# Designing a nanobody against a YlxR domain-containing protein

The target is a YlxR domain-containing protein from the Terrabacteria group.

Target sequence: MGIRTCVACRQEAGKGTLVRVVRDPSGRAAIDPGGHARGRGAYLHRDPSCIEIARKKKALERALKAVVSPEVWVQLGV

Starting nanobody, numbered sequentially along the chain: EVQLVESGGGLVQPGGSLRLSCTASGMIFILYTTGWYRQAPGNQRELAATINTRGTIYYADSVKGRFTISRDKNTVYLQMNSLKPEDTAVYYCHLIDLRGSEPARFYWGQGTQVTVSS

The predicted pose of the binder on its target:
């Protein structure tokens, strides 16, 4: 039970209200629904407004220094 | 508890077609992002097709134009046309639960084998 900051709105929230996205070994972003994947993670509210902000501002790309392919956004509901 | 069950796999000749189905007990598929991953021998599991709650669809480049994902209330389908030997893999149905205050979850079926061979 931890506190993380949403990369879109920059507000703190409990980890259970956020979805974790991780940089995989190939340098690509993947969602990590269980929160157990090894590696650098970024956190994002599941709310459509935060997801759209993150997509438009490239917040995941910056936070993870990773390629974020279109399927990640589809999986997040965009 | 969610259980995903795939069916429709089999052996087919190149150029043939198969239709995969995946059912989920206790779930309404249109409320979740769902789709199909596949894993060929010696390879990592890869996303082939997915459809989200808004109806937005993604296809991997390797299957675009040949595969069609669709769904109804209790079932997600993958229509696979113009099959190639390279499509040989175990196909896994998946569902992503991003709802509520609980940690998000992936759910997986046990897989169905598709073999494309002359």
């Amino acid at each position: 039970m931890g506190i993380r900051t949403c990369v879109a709105c920059r507000q703190e929230a409990g980890k259970g209200t956020l979805v974790r996205v991780v940089r995989d070994p190939s340098g690509r972003a993947a969602i990590d629904p269980g929160g157990h994947a090894r590696g650098r993670g970024a956190y994002l509210h599941r709310d459509p407004s935060c997801i759209e902000i993150a997509r438009k501002k490239k917040a995941l790309e910056r936070a993870l220094k990773a390629v974020v392919s279109p399927e990640v956004w589809v999986q997040l509901g965009v | 508890e969610v259980q995903l069950v795939e069916s429709g796999g089999g052996l087919v000749q190149p150029g043939g077609s198969l239709r995969l189905s995946c059912t989920a007990s206790g779930m309404i598929f249109i409320l979740y992002t769902t789709g199909w991953y596949r894993q060929a021998p010696g390879n990592q599991r890869e996303l082939a097709a997915t459809i989200n709650t808004r109806g937005t669809i993604y296809y991997a480049d390797s299957v675009k134009g040949r595969f069609t994902i669709s769904r109804d209330k209790n079932t997600v389908y993958l229509q696979m046309n113009s099959l190639k030997p390279e499509d040989t893999a175990v196909y896994y149905c998946h569902l992503i639960d991003l709802r509520g205050s609980e940690p998000a979850r992936f759910y997986w079926g046990q897989g169905t084998q598709v073999t494309v061979s002359s």

All structures and binding outcomes here are computed predictions, with no measured affinities behind them.

## Step 1: T33Y, H94M, G100Y

The starting design is our first parent, meaning the best design so far. Its CDR1 residue T33 packs against target Q75 and hydrogen-bonds to that residue's backbone. In CDR3, H94 grazes Q75, and the G100 backbone hydrogen-bonds to target R46.

For these swaps, the predicted binding verdict is strongly unfavorable. The variant has no reliable pose to inspect, but two tyrosines replacing small residues may crowd the interface.

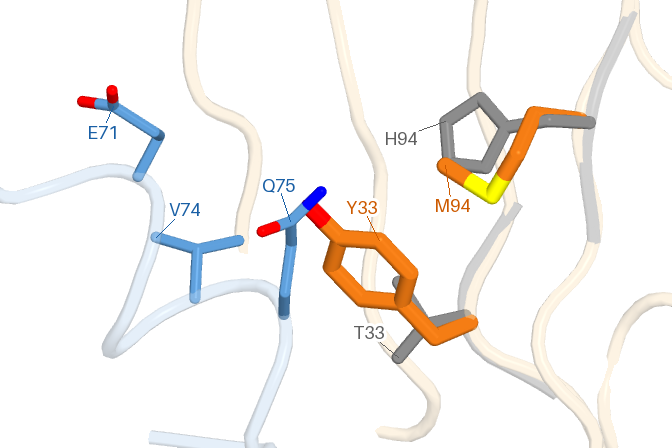
T33Y and H94M laid onto the parent's pose near target E71, V74 and Q75, with old side chains gray, new ones orange and target residues blue. These views use one predicted model apiece and draw its polar contacts as dashes; only those that persist from model to model count as bonds in the text.

## Step 2: T33S, T50L, A104S

Binder T33 engages target Q75, T50 in CDR2 rests on target V74, and A104 in CDR3 rests on target P33.

Predicted binding resembles that of the parent, which stays. S33 preserves threonine's contacts, as their shared hydroxyl would suggest. L50 reaches target Q75 as well as V74, and S104 adds backbone hydrogen bonding with target P33 and G34. Extra contacts need not improve a design.

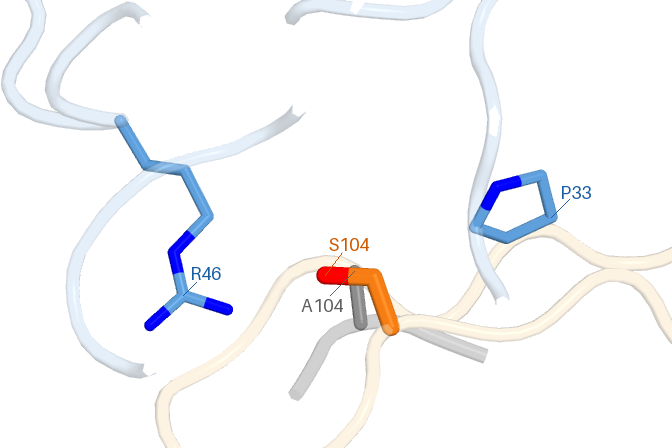
A104S with target P33 and R46.

## Step 3: T33H, N52W

Beside binder T33's contact with target Q75, CDR2 residue N52 hydrogen-bonds to the backbone of target V74 and V78 and packs against V74 and G77.

The computed result for binding is a large loss relative to the parent, and no dependable pose emerges. Both rings may be too bulky here, and tryptophan cannot reproduce asparagine's amide bonding.

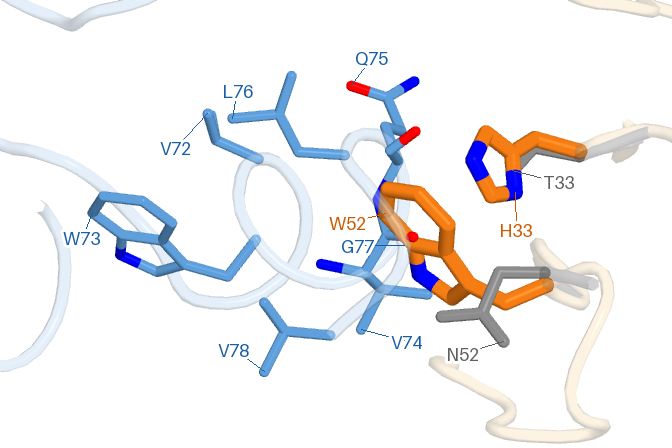
N52W and T33H laid onto the parent's pose, with target residues V72 through V78.

## Step 4: N52V, S101N

Binder N52 bonds to the backbone at the target's C-terminal end, while S101 in CDR3 only brushes target G16.

Once these swaps are introduced, the nanobody is predicted to bind far more weakly, and its placement is uncertain. Valine is compact but has no side-chain hydrogen-bond donor, so losing the amide is a plausible cause, although S101N may contribute.

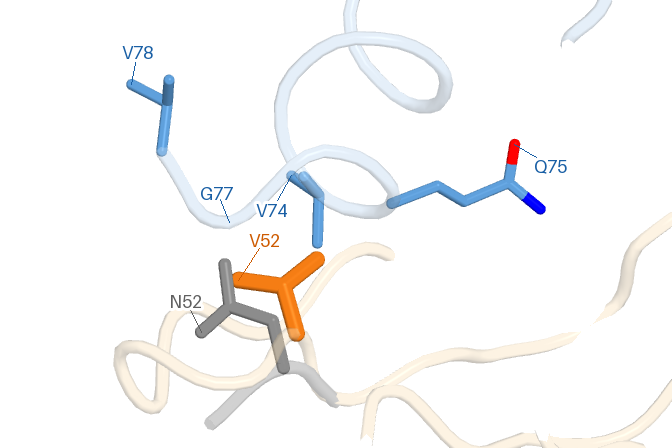
N52V laid onto the parent's pose, with target V74, Q75, G77 and V78.

## Step 5: N52D, Y58R, A104Y

These swaps replace the backbone-binding N52, the CDR2 ring Y58 that lies across target P70, E71 and V74, and A104 against target P33.

The modelled hold on the target is much weaker, with no trustworthy pose. Aspartate has asparagine's shape but cannot donate hydrogen bonds to backbone carbonyls. That fits a need for the amide, though the other two swaps are drastic enough to matter.

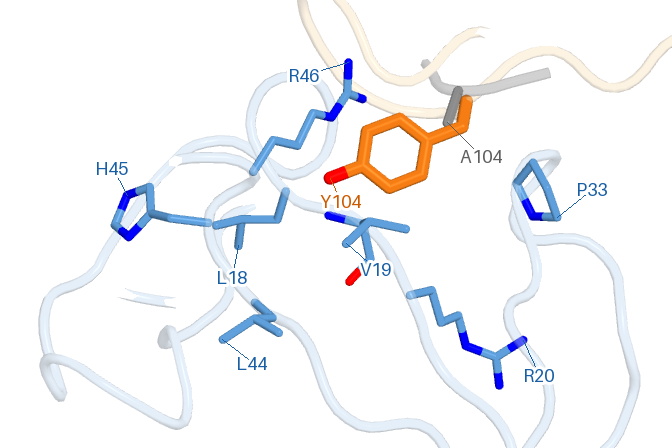
A104Y laid onto the parent's pose, with nearby target residues including V19, P33 and R46.

## Step 6: I96Y, R99Q, G100F, P103R

All four lie in CDR3. I96 packs against target Q75, and the G100 backbone bonds to target R46. R99 skims R46, while P103 skims both R46 and target G16.

Compared with the parent, this variant shows a predicted loss of affinity, and its pose is unresolved. Replacing both a glycine and a proline may reshape the loop that meets R46.

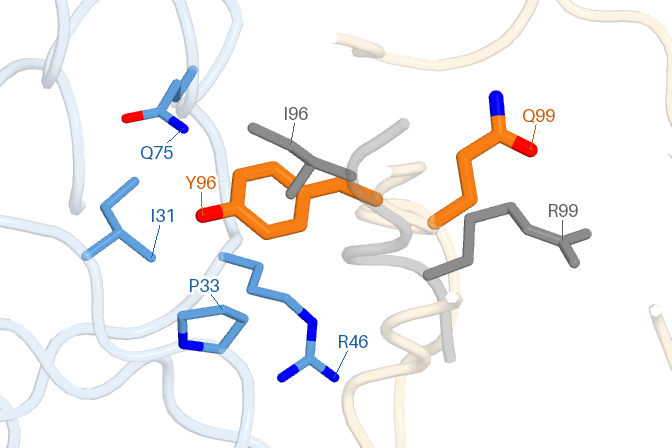
I96Y and R99Q with target I31, P33, R46 and Q75.

## Step 7: I96V, R99D

Binder I96 leans on target Q75, and R99 makes marginal contact with target R46.

The predicted verdict on this pair is unfavorable, again without a credible pose. An aspartate near an arginine looks attractive, but a salt bridge needs suitable geometry. Valine, one carbon shorter than isoleucine, may also leave a gap.

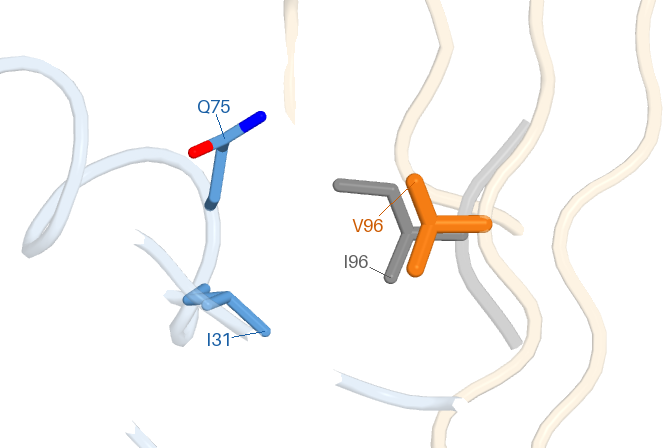
I96V with target I31 and Q75.

## Step 8: I96V, S101G

The same shortening of binder I96, next to target Q75, is now paired with removing the S101 side chain near target G16.

Computed binding trails that of the parent, and the model cannot place the variant with confidence. Two losses sharing I96V suggest that this position needs more reach than valine offers, although neither isolates the swap.

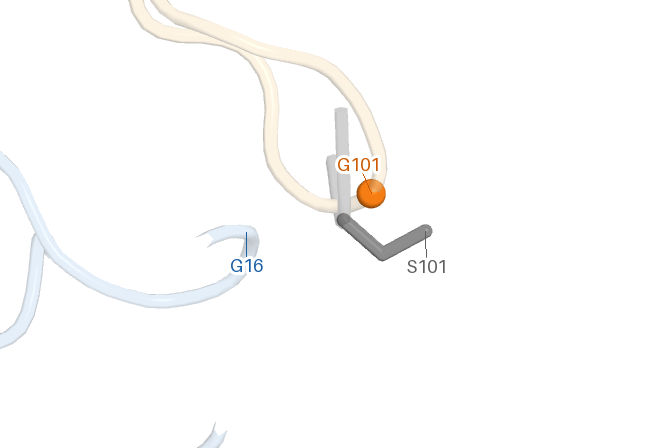
S101G with target G16.

## Step 9: T50R, R54K, L98M, R105A

Binder T50 and L98 pack against V74 and L76 of a target helix, respectively. Binder R54 and R105 lie at the fringe, near target G77 and P33.

The result for predicted binding is a large loss, with no settled pose. A long, charged arginine may suit the nonpolar V74 contact poorly, but the four swaps cannot be separated.

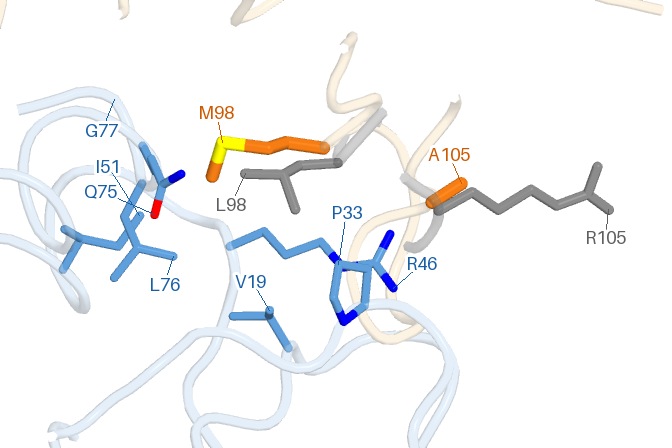
L98M and R105A laid onto the parent's pose, with target residues including V19, P33 and L76.

## Step 10: Y58F, I96L, L98Y, P103L

Binder Y58 covers target P70, E71 and V74. I96 meets target Q75, L98 meets target L76, and P103 sits loosely by target G16 and R46.

With these swaps, the nanobody becomes a weaker binder in the prediction. No convincing pose is available to explain why. The first two changes are conservative, whereas a ring at 98 or losing the proline could disturb CDR3.

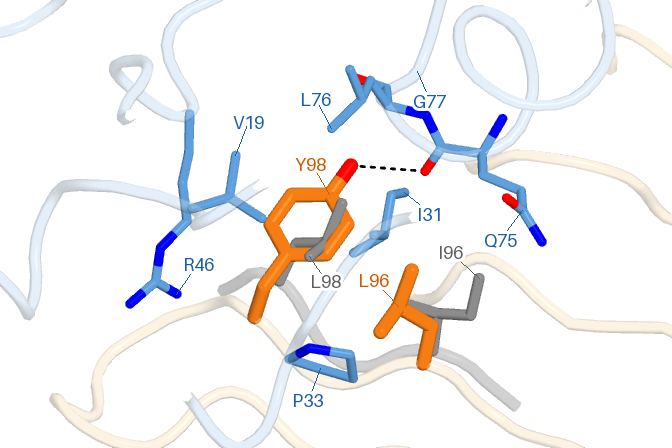
L98Y and I96L with target residues including I31, P33, Q75 and L76.

## Step 11: E102G, A104V

In CDR3, E102 bonds to target R46 through its backbone, and A104 touches target P33.

The predicted hold on the target is much stronger, and this variant becomes the parent. G102 keeps the R46 bond and adds a backbone-to-backbone hydrogen bond with target G16. V104 packs against target V19 as well as P33. Glycine probably lets the loop approach more closely while valine fills a nonpolar space, though their shares of the gain are unknown.

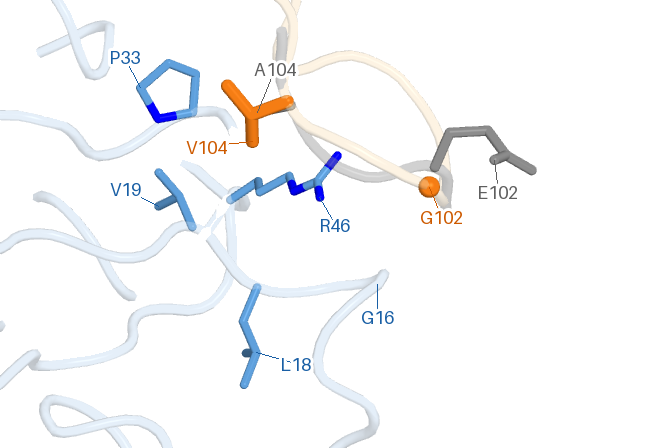
A104V and E102G with target G16, L18, V19, P33 and R46.

## Step 12: T53S, T56K, I96L, F106Q

In the new parent's CDR2, T53 has no lasting target contact, and T56 only grazes target V74 and V78. In CDR3, I96 packs against target Q75, and F106 against target I31 and P33.

Against the parent, the variant shows a predicted gain in affinity, so all four swaps carry forward. L96 now spans target P33 and Q75, Q106 retains only P33, and the CDR2 pair stays peripheral. Leucine's different branching may fit better here, but it also appeared in the loss at step 10, so context matters.

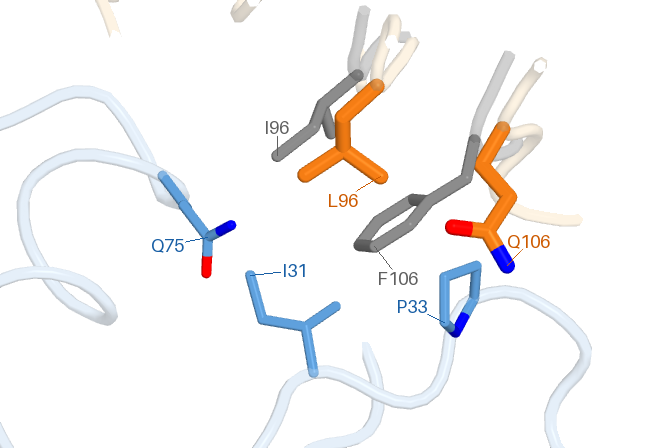
I96L and F106Q with target I31, P33 and Q75.

## Step 13: T33V, S101D

Binder T33 still packs against target Q75 and bonds to its backbone. S101 lies at the edge of target G16 and R46.

The computed verdict for this pair is unfavorable. V33 keeps the packing but loses the hydrogen bond, and binder L96 loses contact with Q75. D101 forms no salt bridge with R46. Either the loosened Q75 contacts or the unpaired charge could be responsible.

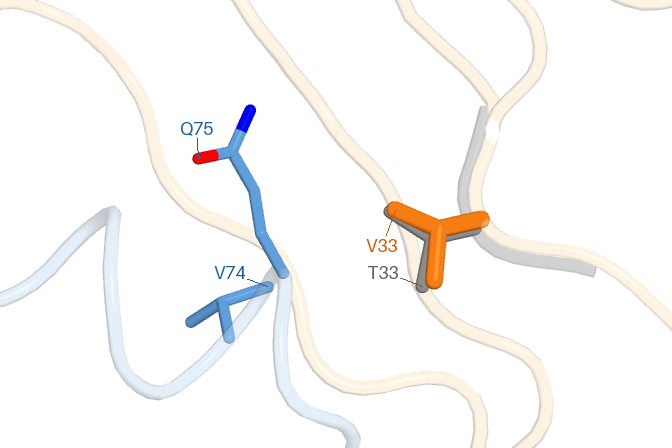
T33V with target V74 and Q75.

## Step 14: T50I, Y58M, G102L, Q106W

Binder T50 touches target V74, Y58 touches target E71 and V74, and Q106 touches target P33. The G102 backbone bonds to target G16 and R46.

Predicted binding falls far behind the parent's. I50 keeps V74, M58 adds target P70, W106 adds target I31 and Q75, and framework Y37 gains a hydrogen bond to E71. However, L102 loses the G16 bond and binder L96 loses target P33. Added bulk may displace CDR3 from its close fit.

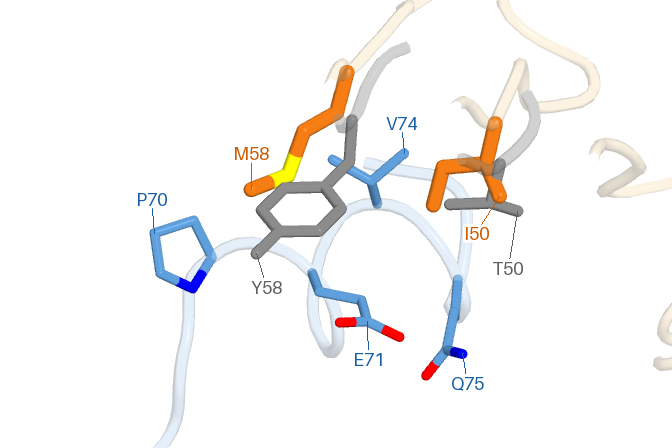
Y58M and T50I with target P70, E71, V74 and Q75.

## Step 15: T33I, K56I, L96I, G102D

Binder T33 bonds to target Q75, K56 brushes target V74 and V78, L96 spans target P33 and Q75, and G102 bonds to target G16 and R46.

The expected result for binding is a loss relative to the parent. I56 packs against V78 and I96 adds target I31, but I33 loses its hydrogen bond and D102 loses G16. Glutamate, leucine and aspartate at 102 all lack the G16 bond, suggesting that it needs glycine's small size or flexibility.

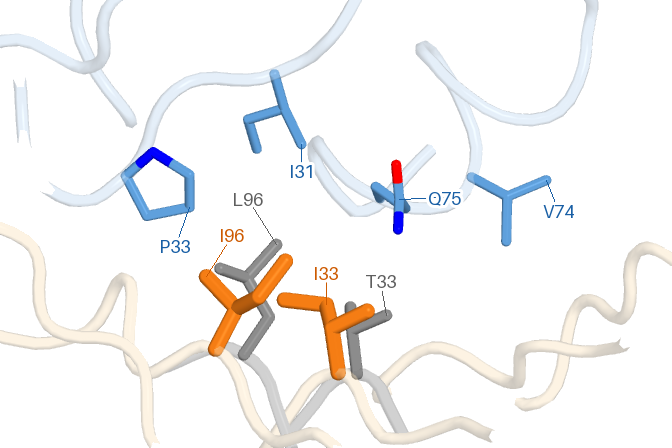
L96I and T33I with target I31, P33, V74 and Q75.

## Step 16: L96Y, P103S, V104Q

Binder L96 packs against target P33 and Q75, P103 skims target R46, and V104 nestles among target V19, P33 and R46.

Once these swaps are made, the nanobody is a much weaker binder by prediction. Y96 adds target I31, Q104 adds a hydrogen bond to the backbone of target L18, and S103 has no stable contact. Crucially, the unchanged G102 loses both its hydrogen bonds. Larger side chains or the missing proline probably shift the loop.

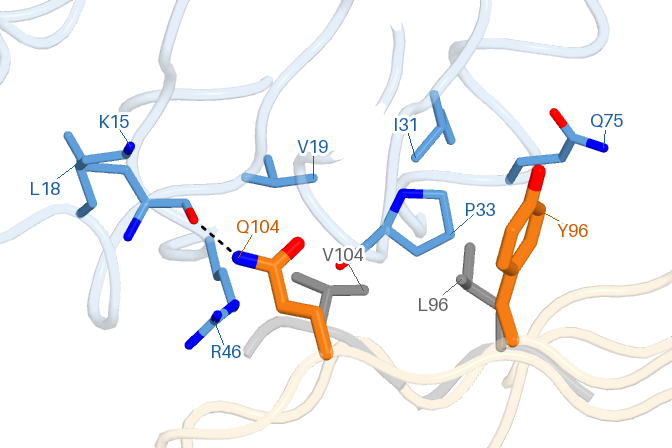
V104Q and L96Y with target residues including L18, V19, I31, P33, R46 and Q75.

## Step 17: F29V, Y32V, T33V

In CDR1, F29 and Y32 make no persistent target contact, while T33 packs against and bonds to target Q75.

The modelled hold on the target is stronger, and this variant replaces the parent. V29 and V32 remain off the interface. As in step 13, V33 keeps only its packing and binder L96 loses Q75, so the contacts do not explain the gain. Removing two aromatic rings may alter CDR1's conformation. The hydrogen bond at 33 appears dispensable, which casts suspicion on S101D in step 13.

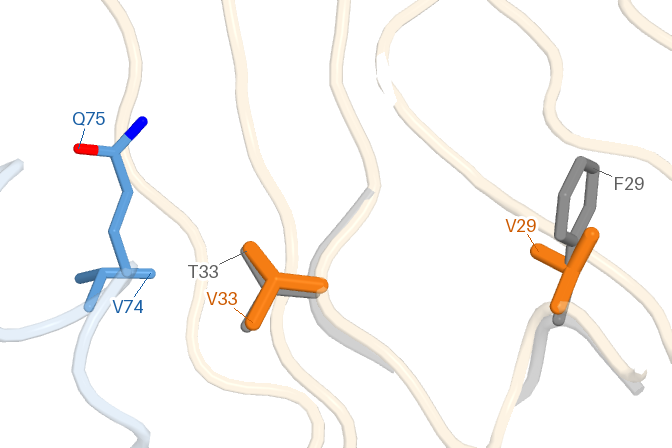
T33V and F29V with target V74 and Q75.

## What the target wants from a binder

The best design combines the swaps from steps 11, 12 and 17. It has a confidently modelled interface and is predicted to bind far better than the start.

Final nanobody: EVQLVESGGGLVQPGGSLRLSCTASGMIVILVVTGWYRQAPGNQRELAATINSRGKIYYADSVKGRFTISRDKNTVYLQMNSLKPEDTAVYYCHLLDLRGSGPVRQYWGQGTQVTVSS

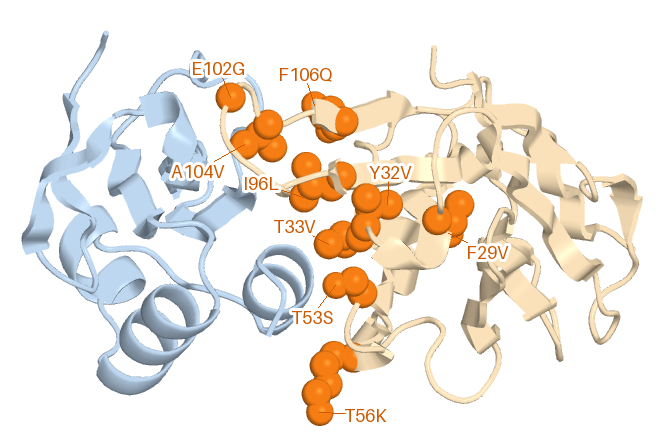
The final complex, with the target pale blue, the binder pale orange and side chains that differ from the start as orange spheres.

Along the target's C-terminal helix and tail, the predictions favor N52 as an amide partner for the backbone of V74 and V78. Binder T50 and Y58 cover target V74, with Y58 extending to P70 and E71. Framework L47 packs against target E71, and framework Y37 hydrogen-bonds to target Q75. Binder position 33, also against Q75, appears to need a small side chain, polar or not.

In CDR3, the predictions favor moderate aliphatic side chains: L96 on target I31 and P33, L98 on target V19 and L76, and V104 on target V19 and P33. Binder Q106 suffices at P33. Glycines at 100 and 102 present backbone to target R46, and G102 also bonds to target G16.

The predictions argue against replacing N52, those glycines or P103, against rings at binder positions 33 and 96, and against adding acidic residues merely because R46 is near. These cautions come from combined swaps, so each is an inference. Overall, preserving the close backbone fit appears to matter more than adding contacts.